# Editing a helical minibinder against a bacterial response regulator domain

Target, a bacterial response regulatory domain-containing protein: MRILVVDDSEPVREMLRMVLRSLGHEVVAAAGTGEEALAAYAQAHPDLVTLDISLPDISGVEVLRRLRALDPKARVIVITGNNSAVLAEQVRSLGALHLIEKPCGPAELMKALALVEGEPPA

Starting binder, 84 residues: SYERKVREAKDMVEKMAEFLKNSGSPLFEGLTAKQSEKGNIFEIVNKNGDLLGVVEVKESETLEEAKEKIKEVFEKLLDEFMNQ

The predicted pose of the binder on its target:
């Protein structure tokens, strides 16, 4: 798959890139802010977005809302340090495919990708 | 400056080690980066004290060159995880 990685930390973006490449995917763009993520989505046309909720400019929840409004077929995995039932329900109601709780490592990312690879675009 | 380059390298090494520590692998349990007394060498060690990688930040290299070295060290560690 062609993947857009969204996280405000460059080292985290690089670790995500490494794991995704080892799983046979391509990271076609990486974004450190919500505004960058929206622009990169429109330019790169990724098959999947990995989206951190904690971003410096706008909430990842708002990024998800805008991505889904822009492209109803957008496929998004959300990564969050806030594992509340309210947040989980909110992101799923906006159409996120899966939610990963921080701390996120290679094992949790591999598991989430296996789950979503079996799902066709909407 | 060299001091800024070392600070950025430290941040990168620490965050990447933390990511691998959360792998569930016994090899990476307690994974951390130990900084030398001069501050320019980072040793990547697990809870048992096994030395898994070393990064030296040299004054003669650019920040981007230092980052590439760090990425190569962690790519090798990730490959070892994937082959277990």
């Amino acid at each position: 798959m062609r993947i857009l990685v969204v996280d405000d930390s460059e080292p985290v973006r690089e670790m995500l890139r490494m794991v995704l490449r080892s799983l046979g995917h391509e990271v076609v763009a990486a974004a450190g802010t919500g505004e960058e993520a929206l622009a990169a989505y429109a330019q790169a046309h990724p098959d999947l977005v990995t989206l951190d909720i904690s971003l410096p400019d706008i909430s990842g929840v708002e990024v998800l809302r805008r991505l889904r409004a822009l492209d109803p077929k957008a496929r998004v995995i959300v990564i969050t340090g806030n594992n509340s039932a309210v947040l989980a329900e909110q992101v799923r109601s906006l159409g996120a495919l899966h939610l990963i709780e921080k701390p996120c490592g290679p094992a949790e990312l591999m598991k989430a990708l296996a789950l979503v690879e079996g799902e066709p675009p909407a | 400056s060299y001091e800024r380059k070392v600070r950025e390298a430290k941040d990168m090494v620490e965050k990447m080690a933390e990511f691998l520590k959360n792998s569930g692998s016994p090899l990476f349990e307690g994974l951390t980066a130990k900084q030398s007394e001069k501050g320019n060498i980072f040793e990547i060690v697990n809870k048992n004290g096994d030395l898994l990688g070393v990064v030296e930040v040299k004054e003669s290299e650019t920040l981007e060159e230092a980052k590439e070295k760090i990425k190569e060290v962690f790519e090798k560690l990730l490959d070892e995880f994937m082959n277990q």

The site was mostly helical and largely nonpolar. One stretch of the target supplied P11, V12, M15, L16, M18, V19, S22 and L23, with acidic E10 and E14 and the loop residue S9 alongside. A second supplied the P103–G105 loop and helical P106, A107 and M110. The binder faced this surface with its helices 1 and 2.

Nothing here was measured: every structure and every effect on binding is a prediction. Each mutant was built on the running best, initially the starting binder, and edits always refer to binder residues.

## 1. M12F

M12F on the binder: predicted binding went up against the running best. In helix 1, M12 had touched only target P11, whereas F12 reached both P11 and E10. A flat ring probably covered the proline and the neighbouring glutamate's carbon chain better than a flexible methionine. The edit was carried forward.

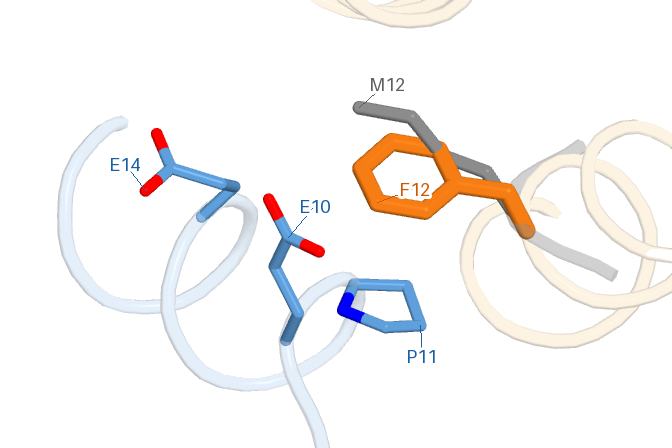
M12F beside target E10, P11 and E14, with the old side chain gray, the new one orange and target residues blue. In every panel, a dashed line is a polar contact in that particular model; a bond that most other predictions lack is treated as absent in the text.

## 2. F19I, L20V, S23M, M82L

Relative to the running best, F19I, L20V, S23M and M82L made the predicted interaction much weaker. F19, in helix 1, had spanned target M15, L16, V19 and C104–P106; I19 reached only P11, V12 and M15. V20 lost target M15, although M23 in the adjoining loop picked it up. In helix 2, L82 traded target S22, L23 and M110 for P106. Losing the ring that bridged both stretches of the site plausibly hurt, but no edit was isolated. None was kept.

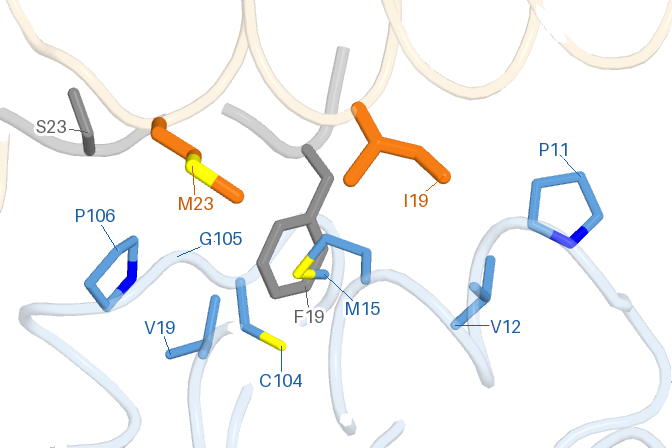
F19I and S23M with target P11, V12, M15, V19 and C104–P106.

## 3. K15N, F19Y

K15N with F19Y was logged as likely to bind far more loosely than the running best. N15, in helix 1, still touched target P11. Y19 made a hydrogen bond to the backbone of target C104 but lost V19, G105 and P106. The hydroxyl may have drawn the ring out of its nonpolar seat, though K15N could also have contributed. Both were dropped.

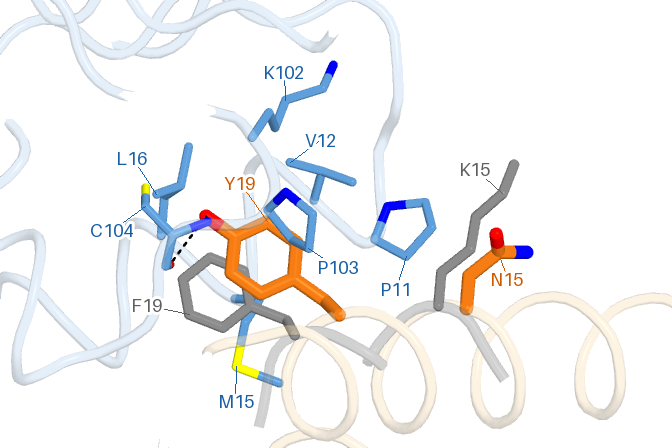
F19Y and K15N with target P11, V12, M15, L16 and K102–C104.

## 4. N22A, M82E

If tested, N22A with M82E was expected to come out behind the running best. A22, in helix 1, kept target P103 and added C104. E82 hydrogen-bonded to target S22 but gave up L23 and M110. A carboxylate suits those greasy side chains poorly, making M82E the likelier cause. Neither edit was retained.

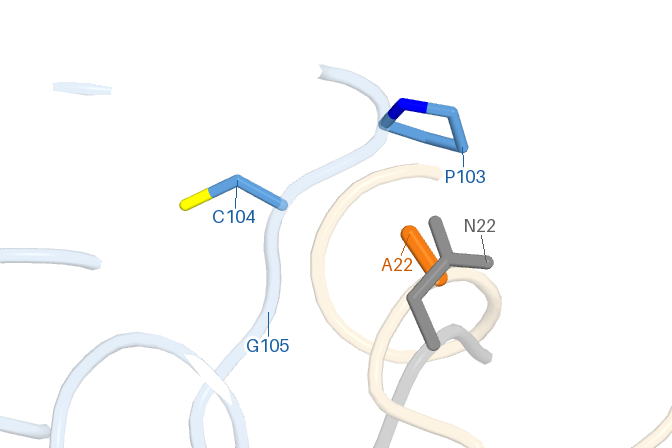
N22A next to target P103, C104 and G105.

## 5. M16F, K67Q

M16F and K67Q on the binder: computed binding went down against the running best. In helix 1, F16 kept target M15 and exchanged P11 for M18. In helix 2, K67 had formed a salt bridge with target E10, which neutral Q67 only grazed. Losing that charge pair was a reasonable explanation, although the edits were not separated. The pair was set aside.

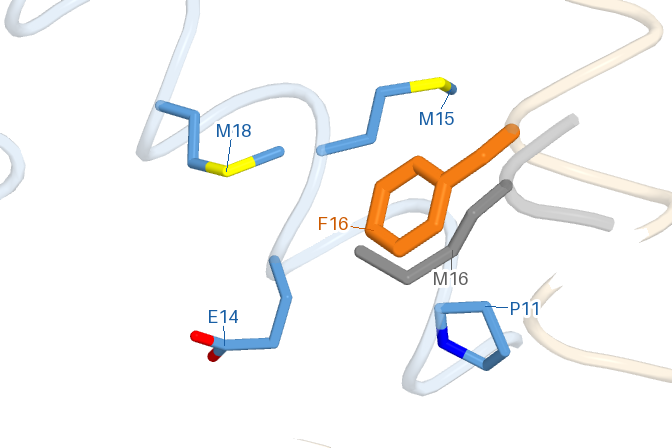
M16F among target P11, E14, M15 and M18.

## 6. E75Q

E75Q left the modelled interaction neither stronger nor weaker than that of the running best. Both side chains lay against target M18 from helix 2. That contact presumably used the carbon chain they share, so the charge mattered little. The running best stayed unchanged.

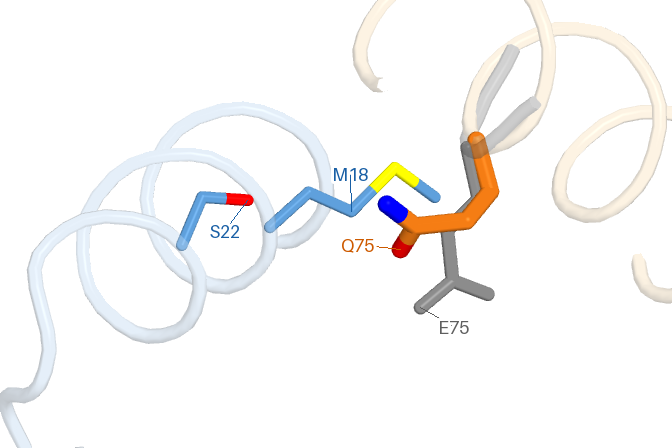
E75Q near target M18 and S22.

## 7. E29D, A33V, E75Q, F81Y

The mutant with E29D, A33V, E75Q and F81Y was predicted to bind more tightly than the running best. Positions 29, in a loop, and 33, in strand 1, had no stable contact with the target before or after. Q75 still met target M18, and Y81 in helix 2 rested on target P106 as F81 had. The contacts did not explain the gain, and E75Q alone had been neutral. All four were carried forward.

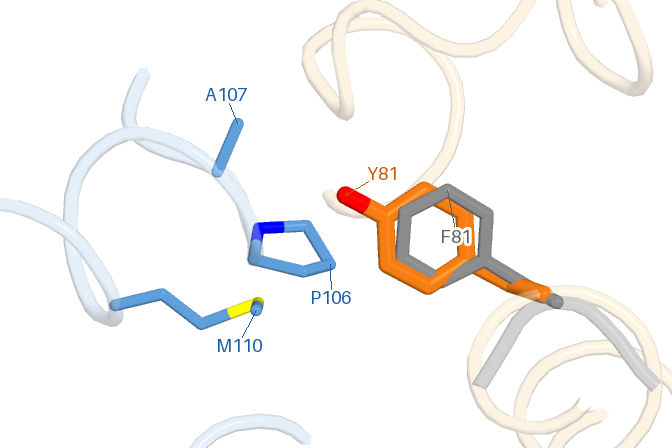
F81Y beside target P106, A107 and M110.

## 8. F12L, L78F

F12L with L78F was expected to fall far behind the running best. L12 kept target P11 but lost E10. In helix 2, F78 added target S22 and P106 to the leucine's M18 and V19. Meanwhile, binder M16 lost target P11, M15 and M18 and moved onto E14. The larger residue at 78 may have displaced the central packing, while position 12 lost its ring. Both edits were discarded.

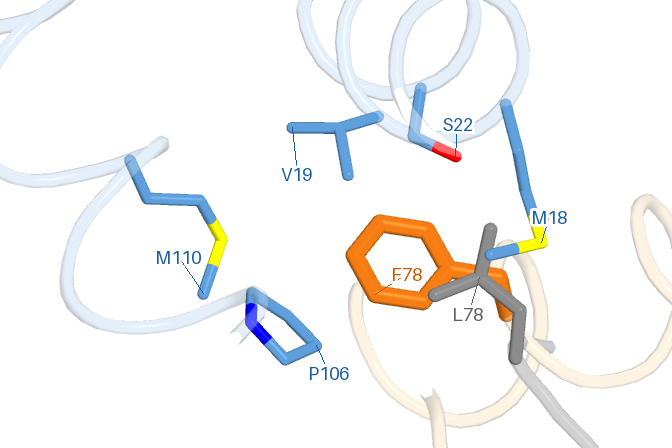
L78F with target M18, V19, S22, P106 and M110.

## 9. F12R, K15Q, F19L, M82V

F12R, K15Q, F19L and M82V on the binder: predicted binding dropped sharply against the running best. R12 formed a salt bridge with target E10 but left P11, which Q15 only brushed. L19, like I19 earlier, shifted to target P11, V12 and M15 and lost C104–P106. The shorter V82 no longer reached target M110. New hydrogen bonds, including those from binder Q75 and D79 to target S22, apparently could not replace so much nonpolar contact. Nothing was kept.

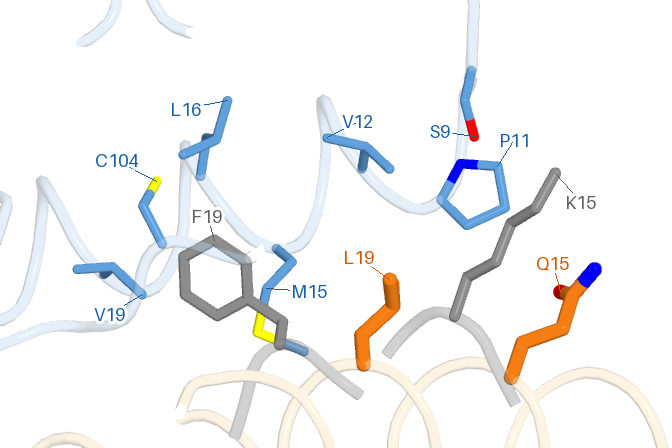
F19L and K15Q with target S9, P11, V12, M15, L16, V19 and C104.

## 10. K15N, E18W, K71V, M82Y

Relative to the running best, K15N, E18W, K71V and M82Y made the predicted interaction far weaker. The mutant could not be placed reliably on the target, so its contacts were unknown. The edits removed K15 from target P11, the helix 2 residue K71 from its salt bridge with target E14, and M82 from target S22, L23 and M110. Binder E18, in helix 1, had made no lasting contact. Blame could not be assigned, and all four were dropped.

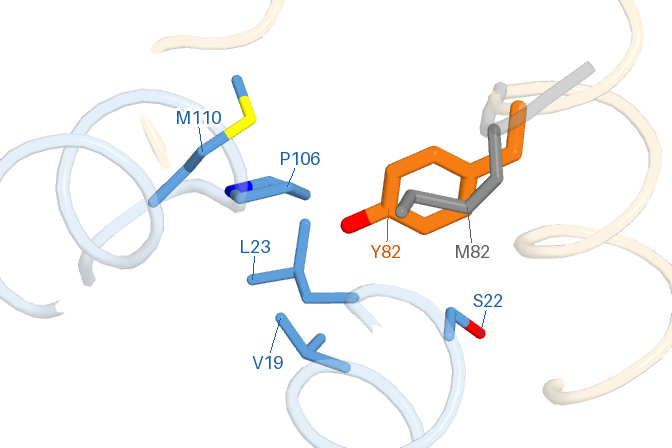
M82Y with target V19, S22, L23, P106 and M110.

## 11. F12W, M16F

F12W with M16F was logged as a likely tighter binder than the running best. W12 extended across target E14 as well as E10 and P11, while F16 touched the same target P11, M15 and M18 as M16 had. Binder K15 also gained a hydrogen bond to target S9. The broader indole was a plausible source of the gain, although this mutant could not divide the credit. Both were carried forward.

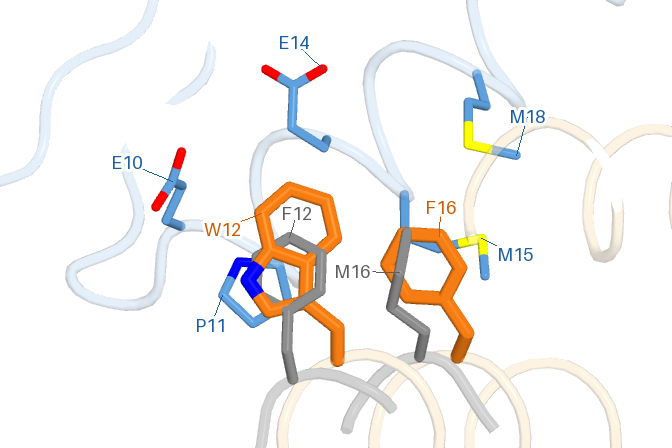
M16F and F12W against target E10, P11, E14, M15 and M18.

## 12. W12F, K21A

If tested, W12F with K21A was expected to trail the running best. F12 still touched target E10, P11 and E14, but binder K15 lost its hydrogen bond to target S9. Position 21, in helix 1, stayed clear of the target either way. This suggested that the larger ring covered the same patch more fully, though an indirect effect of K21A remained possible. W12 and K21 stayed.

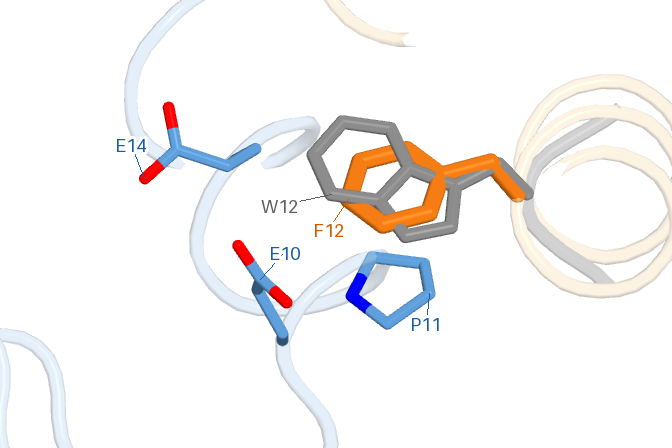
W12F beside target E10, P11 and E14.

## 13. F19Y, K71H, L78V, Y81Q

F19Y, K71H, L78V and Y81Q on the binder: modelled binding fell far below the running best. Y19 again bonded to the backbone of target C104 and abandoned V19, G105 and P106. H71 lost the salt bridge to target E14. V78 and Q81 kept their partners, though with less nonpolar surface to offer. The repeated shift supported the inference that tyrosine fitted poorly at 19, without isolating it. None was adopted.

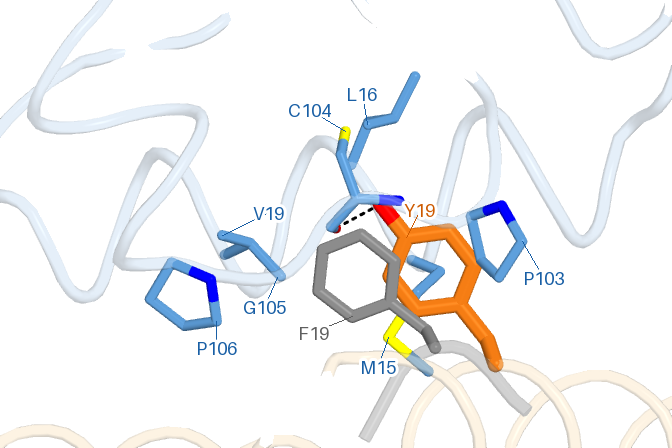
F19Y with target M15, L16, V19 and P103–P106.

## 14. E3K, F16M

With E3K and F16M, the predicted interaction was about as strong as that of the running best. Position 3, in helix 1, lay away from the interface. M16 kept target P11 and M15 but lost M18, while binder L20 and F74 picked up target M15. Either residue therefore seemed acceptable at 16, pointing to K67Q in mutant 5 and F12W in mutant 11 as the influential edits. The running best was retained.

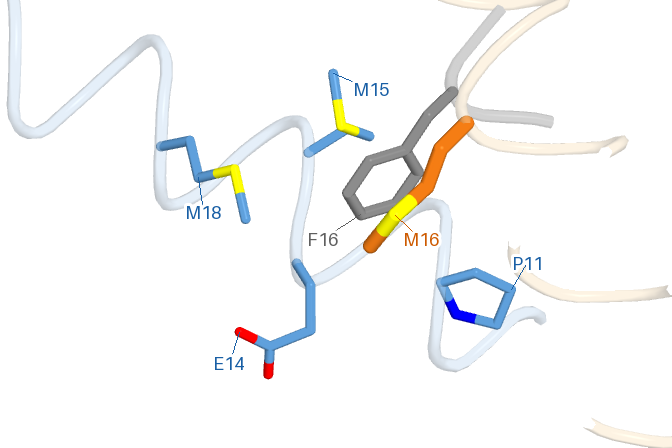
F16M among target P11, E14, M15 and M18.

## 15. Q35E, S36N

Q35E with S36N was predicted to bind on par with the running best. These strand 1 and loop positions had no persistent target contact in either form, which probably explained why polar swaps made little difference. They were not carried forward.

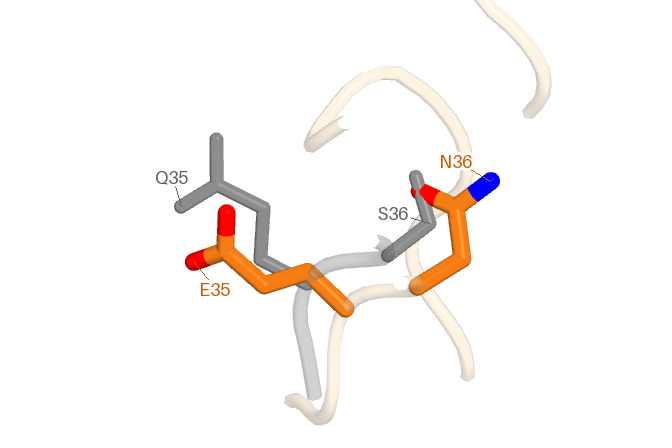
Q35E and S36N, with no target residue close enough to be drawn.

## 16. K71Y, Q75V

K71Y with Q75V was expected to finish well behind the running best. Both new side chains touched target M18, but Y71 lost the salt bridge to target E14 and V75 lost the hydrogen bond to target S22. That hydrogen bond had also vanished in mutant 14 without evident cost, so the lysine seemed the greater loss. Both edits were rejected.

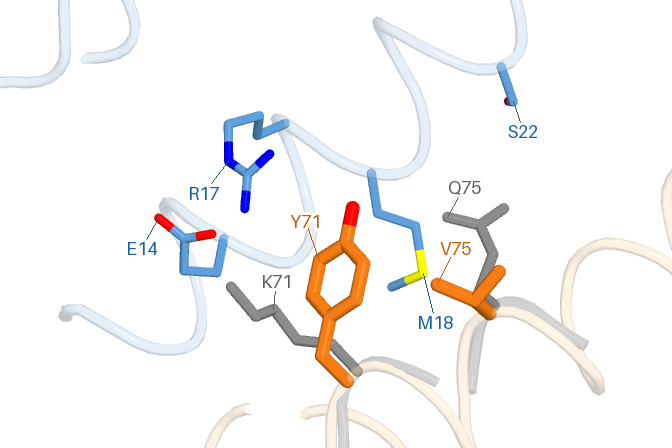
K71Y and Q75V with target E14, R17, M18 and S22.

## 17. Y81W

Y81W on the binder: predicted binding was flat against the running best. W81 added target A107 and M110 to P106, but binder M82 lost M110. The larger ring seemed to take over its neighbour's contact for no net benefit. Y81 stayed.

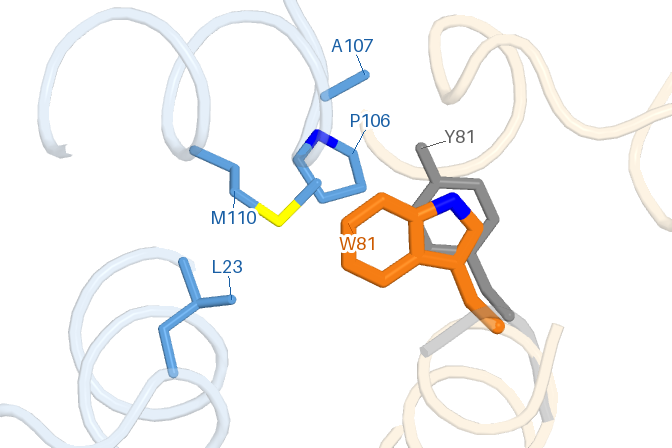
Y81W with target L23, P106, A107 and M110.

## The final design

The overall best was mutant 11, carrying M12W, M16F, E29D, A33V, E75Q and F81Y. It was predicted to bind far better than the start, with a confidently modelled interface.

Final sequence: SYERKVREAKDWVEKFAEFLKNSGSPLFDGLTVKQSEKGNIFEIVNKNGDLLGVVEVKESETLEEAKEKIKEVFQKLLDEYMNQ

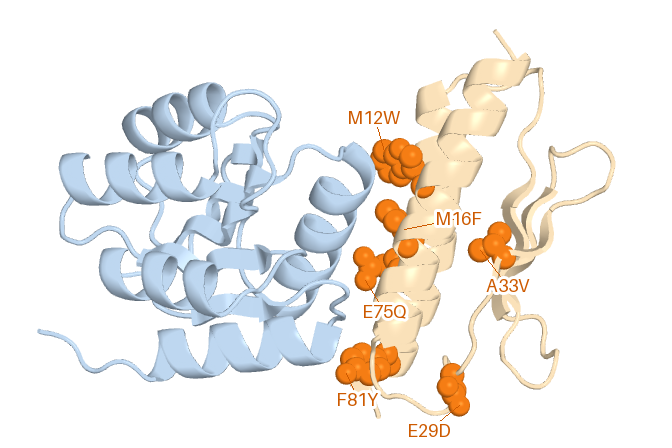
The final complex, with the target pale blue, the binder pale orange and side chains that differ from the start as orange spheres.

## What this target wants

The predictions favored a nonpolar core with lysines at its acidic edge. Binder position 12 did best with a large aromatic, preferably tryptophan, over target E10, P11 and E14. Position 19 favored phenylalanine, bridging target M15 and V19 to C104–P106. L78 suited target M18 and V19, and the long, flexible M82 suited target L23 and M110. K67 and K71 paired with target E10 and E14, while K15 lay along target P11.

There was latitude for methionine or phenylalanine at 16, glutamate or glutamine at 75, and tyrosine or tryptophan at 81.

The predictions argued against aliphatic residues or tyrosine at 19, leucine or arginine at 12, resizing L78, replacing M82, and removing the interface lysines. These warnings came from combined edits, so each is an inference. Across those mutants, a new hydrogen bond or salt bridge did not make up for lost nonpolar packing.